The starting design was a 93-residue helical minibinder set against the beta strands and neighbouring loops of mannose-1-phosphate guanylyltransferase.

Target sequence: MKPETTKRPWGSFTRFTNNEPSTVKILHIDKGEEFSLQYHTHRQEFWKILKGNPTVIVGDKTEYPKEGDEFTIIPHTNHRISAPNDDVSVLEISTGQFDEDDIVRIEDKYNR

Starting design: GLDDEELKALAKAIVKFFKGEGSEEDFLKAMSKMSLNDFLDALVEAKRESEDVSVETLQKLFDFLSKIEPKANERDKLYIKSAAAVLWLLINQ

Predicted starting complex, target first:
């Protein structure tokens, strides 16, 4: 396997597969940073918290998970992960058609 | 998921395999009996007890999973790729 790392304003992600048939990534969110509040139209995402104590929004719920906690995010569901306390690492498994441009940002501190 | 005692036992078995105390066949048999989530939990538990699991041991497991992944069916490929991603994180911390 030849992982590829992509930088983002909030940190980075490392992609291990792309539509094979799933897309597997490790997300790295830097302390003090966060995702946009966002949803996807064509994919489901599974998140497993590997490191840190993030704040996670899924739908209307705000959660304060610990390492090992899991989330399933179906299409059209607003979600955000924030790293207020420490660096955060997440295993993300996406099923369905994966496209990095399949994103609708509702709130974005980076004005993208 | 596994309780804490079961999780620690599984993590210990994984470590024993990569210290040369098991075979590829025994490892695959054990993996077929656990969920992806249970295996990932075992890896996280091994990280929490980092003094018992070296980076070298994690690298051997990563290399082993990379070796078997091309031959696996689609379900097992997802299992293997997800476990490899977690191992990569643990190795590169």
């Amino acid at each position: 396997m030849k992982p590829e790392t992509t930088k983002r304003p909030w940190g980075s992600f490392t992609r291990f597969t792309n539509n094979e048939p799933s897309t597997v990534k490790i997300l790295h969110i830097d302390k003090g940073e966060e995702f946009s509040l966002q949803y996807h139209t064509h994919r489901q995402e599974f998140w497993k918290i590997l490191k840190g104590n993030p704040t996670v929004i899924v739908g209307d719920k705000t959660e304060y998970p610990k390492e090992g906690d899991e989330f399933t995010i179906i299409p059209h569901t607003n979600h955000r992960i924030s790293a207020p306390n420490d660096d955060v690492s997440v295993l993300e498994i996406s099923t369905g058609q994966f496209d990095e441009d399949d994103i609708v940002r509702i709130e974005d501190k980076y004005n993208r | 998921g596994l309780d804490d005692e079961e999780l620690k036992a599984l993590a210990k078995a994984i470590v024993k395999f990569f210290k040369g105390e098991g075979s590829e066949e025994d490892f695959l048999k054990a993996m077929s009996k656990m969920s992806l989530n249970d295996f990932l939990d075992a890896l996280v538990e091994a990280k929490r007890e980092s003094e018992d699991v070296s980076v070298e041991t994690l690298q051997k497991l990563f290399d082993f999973l990379s070796k078997i992944e091309p031959k696996a069916n689609e379900r097992d490929k997802l299992y293997i790729k997800s476990a490899a991603a977690v191992l990569w994180l643990l190795i590169n911390q």

All structures and outcomes here were computed, so the rankings reflect predictions rather than measured affinities.

The binder's helix 5 supplied most of the nonpolar packing: L78 lay against target I93, A85 against target F16 and I26, W88 against target T14 and F16, and V86 and L89 against target L50. Its K81 formed a salt bridge with target E20. Helix 3 was more polar, pairing D41 with target K48 and R48 with target E67. Each trial was built on and compared with the best design so far, the reference, initially this one.

Trial 1 changed V to P at position 44, and the design ranked lower. The valine, in helix 3, had no steady target contact, yet the variant could not be placed with confidence. Proline lacks a backbone amide hydrogen and probably distorted the helix carrying binder D41 and R48.

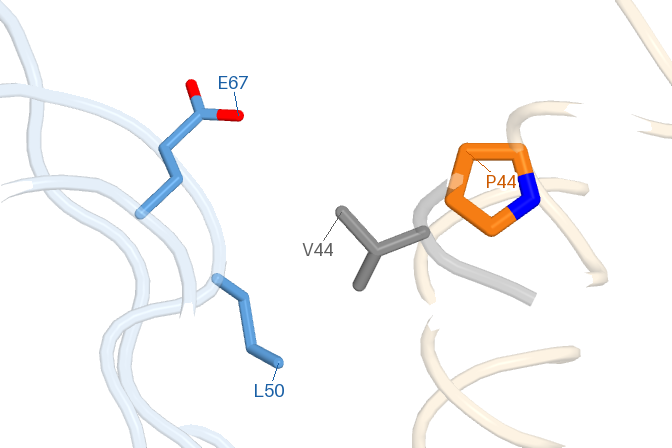
V to P at position 44, with the old side chain gray, the new one orange, and target L50 and E67 blue. Only one of the repeated predictions is pictured each time, with dashes for its possible hydrogen bonds; the text follows the consensus of the predictions, so the two can differ.

Trial 2, Q to L at position 93, gave a poorer predicted binder. The terminal glutamine had only grazed target K51, and with leucine no reliable arrangement emerged. So light a contact does not explain the result.

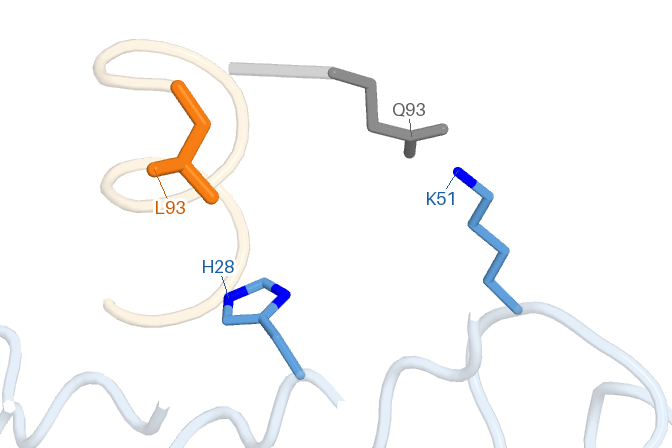
Q to L at position 93, overlaid on the reference pose, with target H28 and K51.

Trial 3 combined L to F at position 78 with K to R at position 81, and computed binding went down. The leucine had rested on target I93, while the lysine lay along target M1 and T17 and bonded to E20. Arginine keeps the charge but changes the bonding geometry; either bulkier residue might account for the uncertain pose.

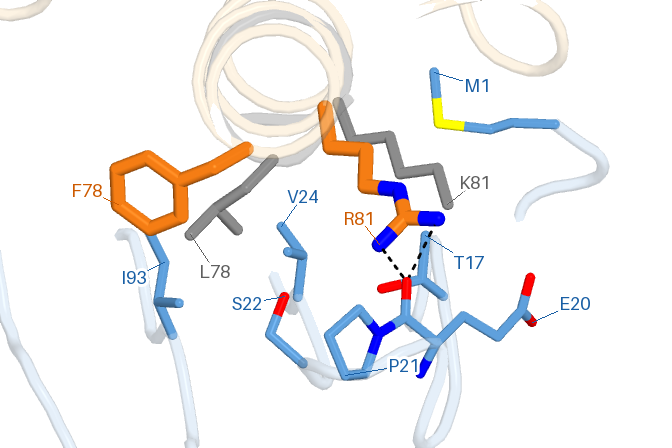
L to F at position 78 and K to R at position 81, with target M1, T17, E20 and I93.

In trial 4, D to E at position 41 and R to H at position 48 weakened the modelled interaction. The original residues had formed salt bridges with target K48 and E67, and the variant had no dependable placement. Glutamate's extra length or histidine's shorter, mostly neutral side chain may have upset those pairings.

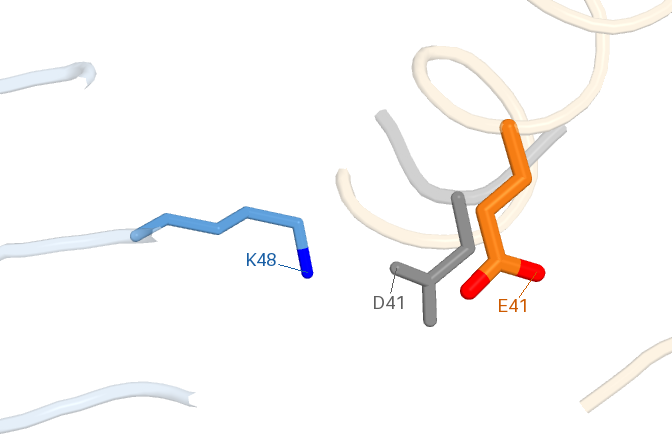
D to E at position 41, with target K48.

Trial 5 paired D to E at position 41 with L to W at position 78 and ranked lower. With the pose in doubt, neither the bridge to target K48 nor the packing on target I93 could be confirmed, and the mutations' effects could not be separated.

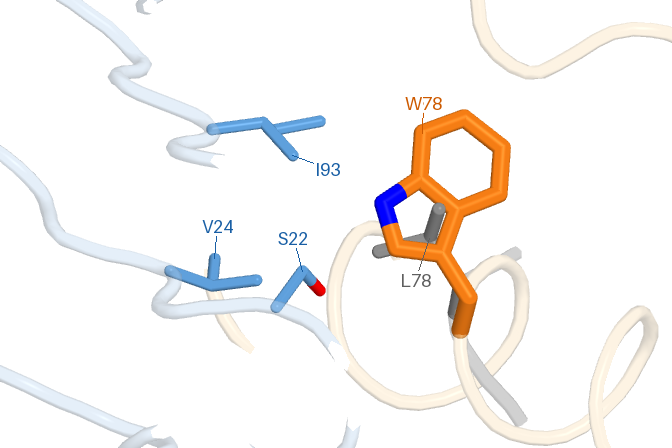
L to W at position 78, with target S22, V24 and I93.

With L to K at position 78, in trial 6, computed binding fell. A charged side chain replaced the hydrocarbon beside target I93, and the binder found no clear seat. Lysine is costly to remove from water, which may have made it a poor partner for isoleucine.

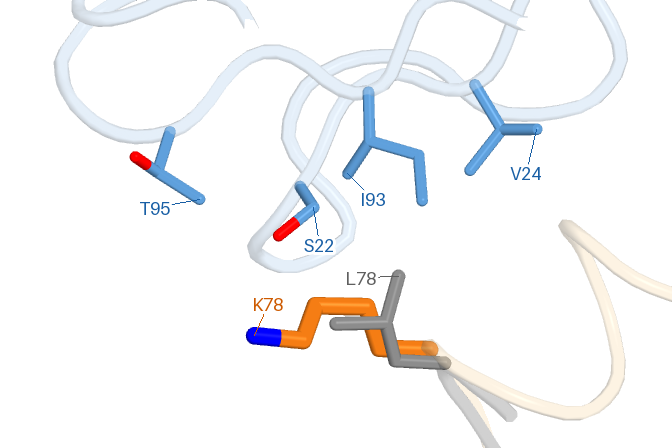
L to K at position 78, overlaid on the reference pose, with target S22, V24, I93 and T95.

Trial 7 introduced R to M at position 48 and A to G at position 85, producing a poorer predicted binder. It removed both the charge facing target E67 and the methyl group touching target F16 and I26. Either loss, or glycine's tendency to loosen helices, could explain the ill-defined complex.

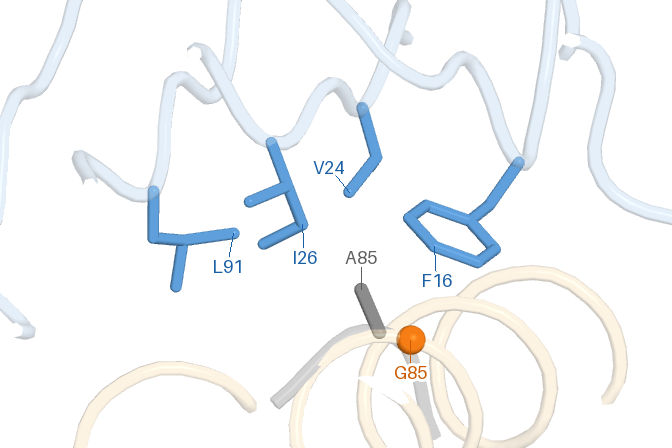
A to G at position 85, with target F16, V24, I26 and L91.

After L to Y at position 36, in trial 8, the modelled interaction got weaker. This helix 3 leucine had just brushed target I93. A larger ring may not have fitted there, although the variant's placement was too uncertain to show a clash.

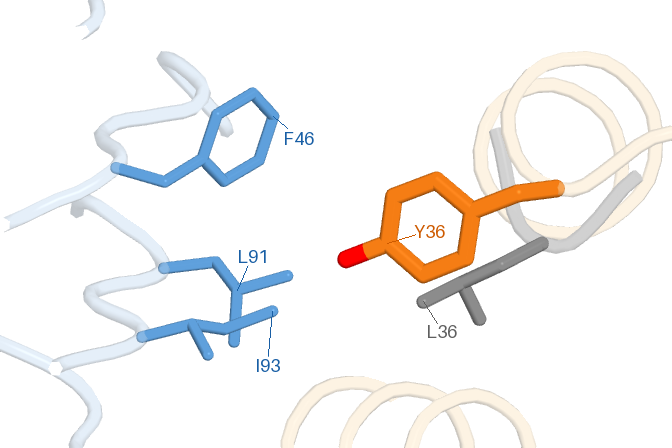
L to Y at position 36, with target F46, L91 and I93.

Trial 9, R to T at position 48, ranked lower. Threonine has neither the reach nor the charge to bridge to target E67, and it is less suited to a helix. No convincing pose remained, suggesting that the arginine mattered in its own right.

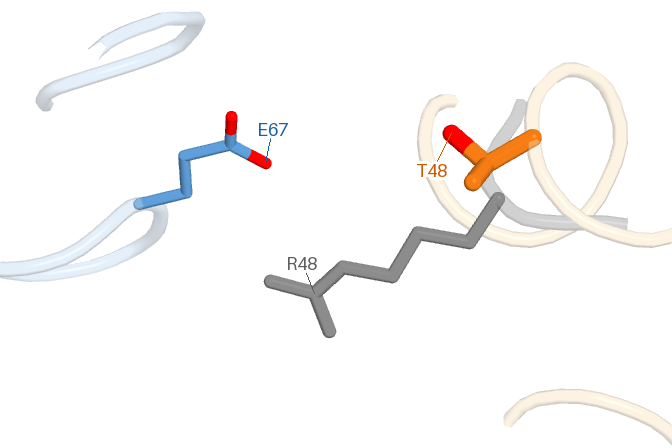
R to T at position 48, with target E67.

Trial 10 made the mutation L to F at position 78 alone, and computed binding dropped. Leucine's contact with target I93 gave way to an unsettled pose even with binder K81 intact. Hydrophobicity was apparently not enough, and size or shape probably counted too.

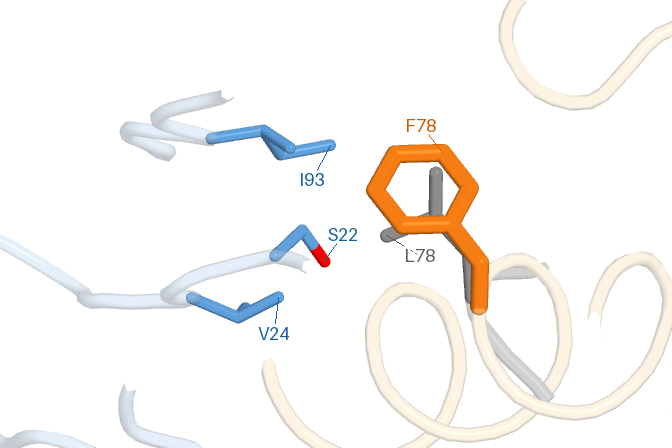
L to F at position 78, with target S22, V24 and I93.

In trial 11, E to M at position 69 yielded a poorer predicted binder. The helix 4 glutamate had leaned on target M1. Methionine might seem a natural partner for that residue, but no trustworthy pose resulted, and the contacts leave the reason open.

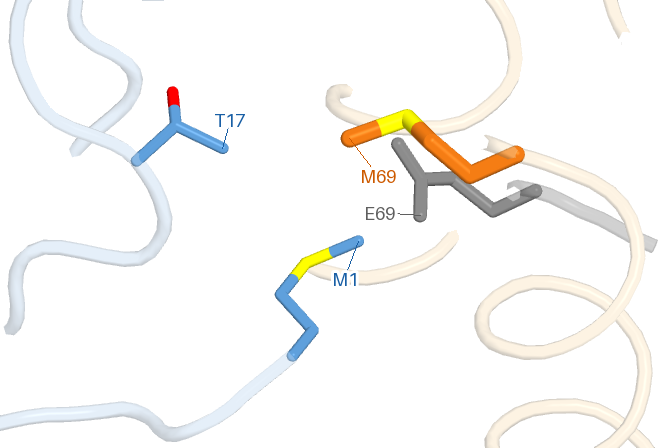
E to M at position 69, with target M1 and T17.

Trial 12 joined R to L at position 48 with I to F at position 80, and the modelled interaction weakened. The isoleucine had scarcely met target M1, and the new contacts could not be resolved. Losing the charge opposite target E67 would fit trial 9, though the added ring may have contributed.

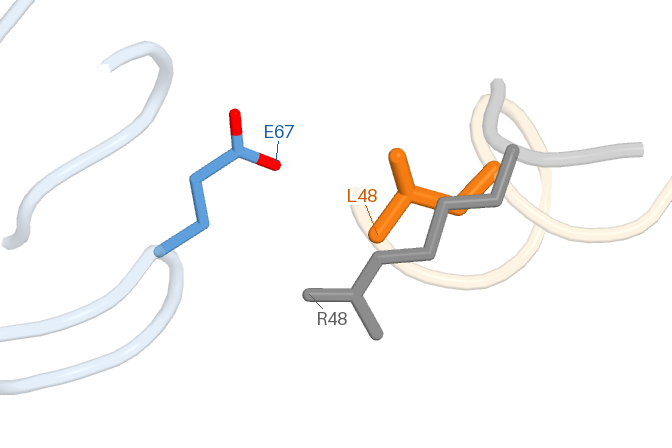
R to L at position 48, with target E67.

Trial 13, I to L at position 80 with S to D at position 82, ranked lower. The isoleucine had skimmed target M1, and the serine target V24, L91 and I93. A carboxylate beside that nonpolar patch is a plausible cause of the doubtful placement, but it was not tested alone.

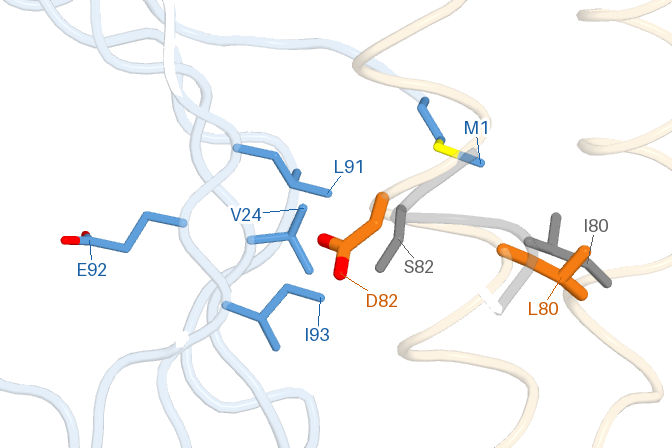
I to L at position 80 and S to D at position 82, overlaid on the reference pose, with target M1, V24, L91 and I93.

When trial 14 combined E to M at position 69 with I to V at position 80, computed binding went down. Both original residues had bordered target M1. As with methionine alone, the pose was unreliable, so the smaller valine offered no evident rescue.

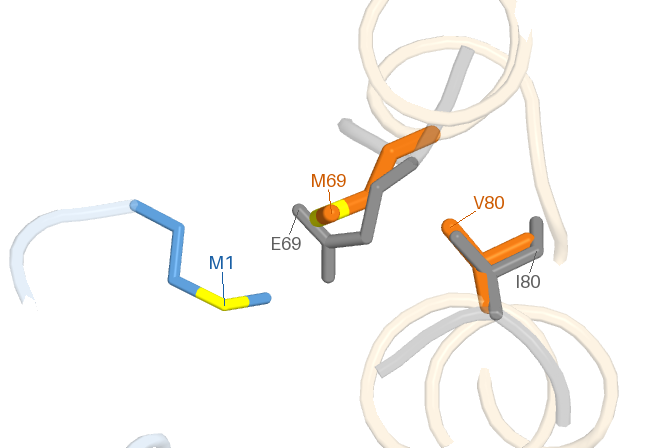
E to M at position 69 and I to V at position 80, with target M1.

Trial 15 changed L to K at position 40, giving a poorer predicted binder. The leucine had lain against target K48, whose long hydrocarbon stem can support nonpolar packing. The variant lacked a credible pose, perhaps because two positive charges were brought together.

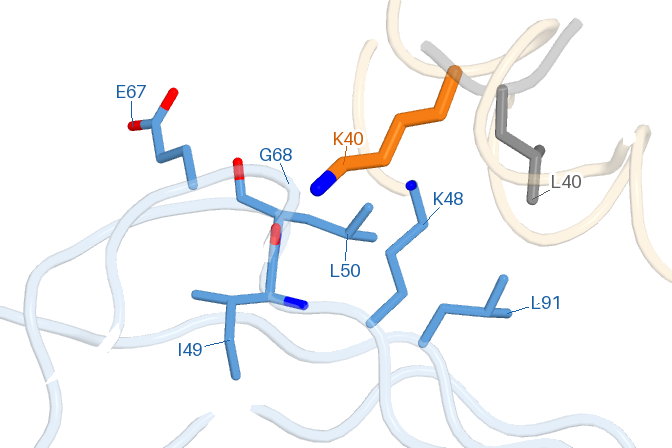
L to K at position 40, overlaid on the reference pose, with target K48, L50, E67 and L91.

Trial 16 changed E to Y at position 69, and the design ranked far higher. Where glutamate had touched target M1, tyrosine packed against target T17 and hydrogen-bonded to target E20. Methionine had also removed the negative charge, so the gain more likely came from a rigid ring bearing a hydroxyl.

Contacts shifted elsewhere too. Binder L40 gained packing on target F46, and binder V44 on target K48. Against this, binder D41 came close to the like charge of target E70, binder N37 lost its hydrogen bond to that glutamate, and binder K81 lost its salt bridge to target E20. This variant replaced the starting design as the reference.

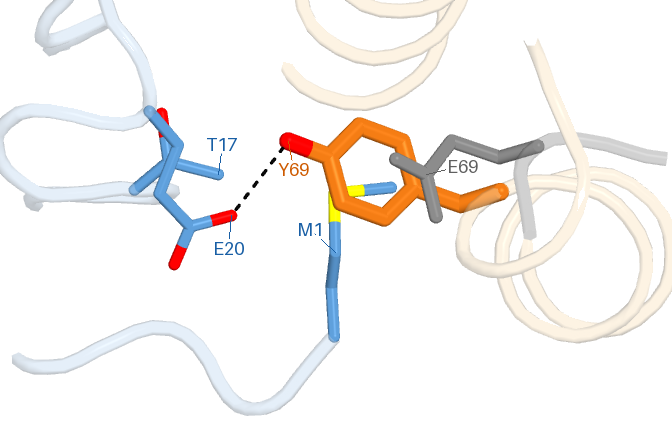
E to Y at position 69, with target M1, T17 and E20.

Trial 17 added A to E at position 84 and W to Y at position 88, and the modelled interaction got stronger. The alanine had packed against target M1, whereas glutamate only brushed target F16. Tyrosine kept tryptophan's contacts with target P3, T14 and F16 but not I26. Binder K81 gained packing on target F16 while losing hydrogen bonds to target T17 and the E20 backbone, and binder K47 stopped packing on target L50. These exchanges do not clearly explain the gain, and neither mutation can be credited alone. Both were kept.

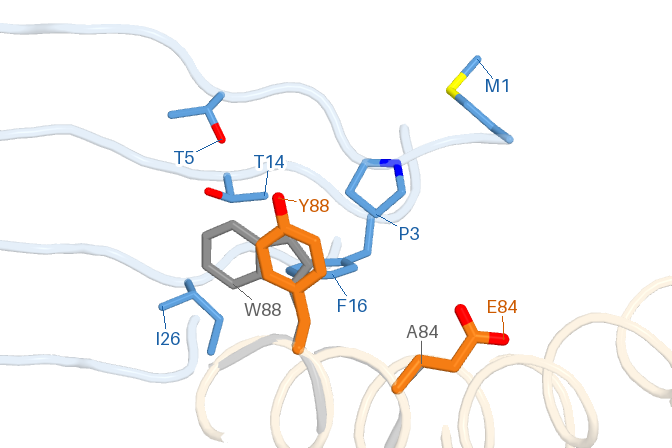
A to E at position 84 and W to Y at position 88, with target M1, P3, T14, F16 and I26.

The best design therefore carried Y69, E84 and Y88. It ranked far higher than the start, and its interface was predicted with confidence.

Final design: GLDDEELKALAKAIVKFFKGEGSEEDFLKAMSKMSLNDFLDALVEAKRESEDVSVETLQKLFDFLSKIYPKANERDKLYIKSAEAVLYLLINQ

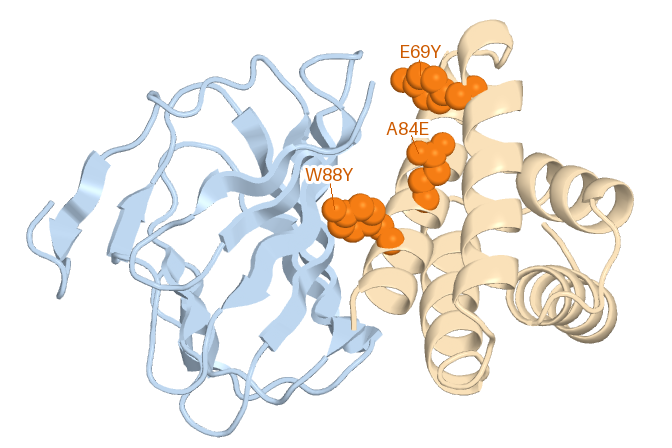
The final complex, with the target pale blue, the binder pale orange, and side chains that differ from the start as orange spheres.

Against this target, the predictions favored nonpolar packing across the strands, with polar links around it. On binder helix 5, that meant leucine at position 78 against target I93, A85 against target F16 and I26, an aromatic ring at position 88 over target P3, T14 and F16, and L89 against target L50 and S89. The long side chain of binder K81 lay across target F16, T17 and V24. On helix 3, the favored arrangement set nonpolar L40 and V44 and acidic D41 around target K48, with arginine at position 48 reaching target E67.

The clearest predicted gain came from tyrosine at binder position 69, hydrogen-bonded to target E20; binder E84 and Y88 were supported only as a pair. The predictions disfavored proline within helix 3, lysine at positions 40 and 78, bulky rings at 36 and 78, loss of the arginine at 48, methionine at 69 and leucine at 93. Because those variants could not be placed reliably, the chemical reasons for avoiding them remain inferences.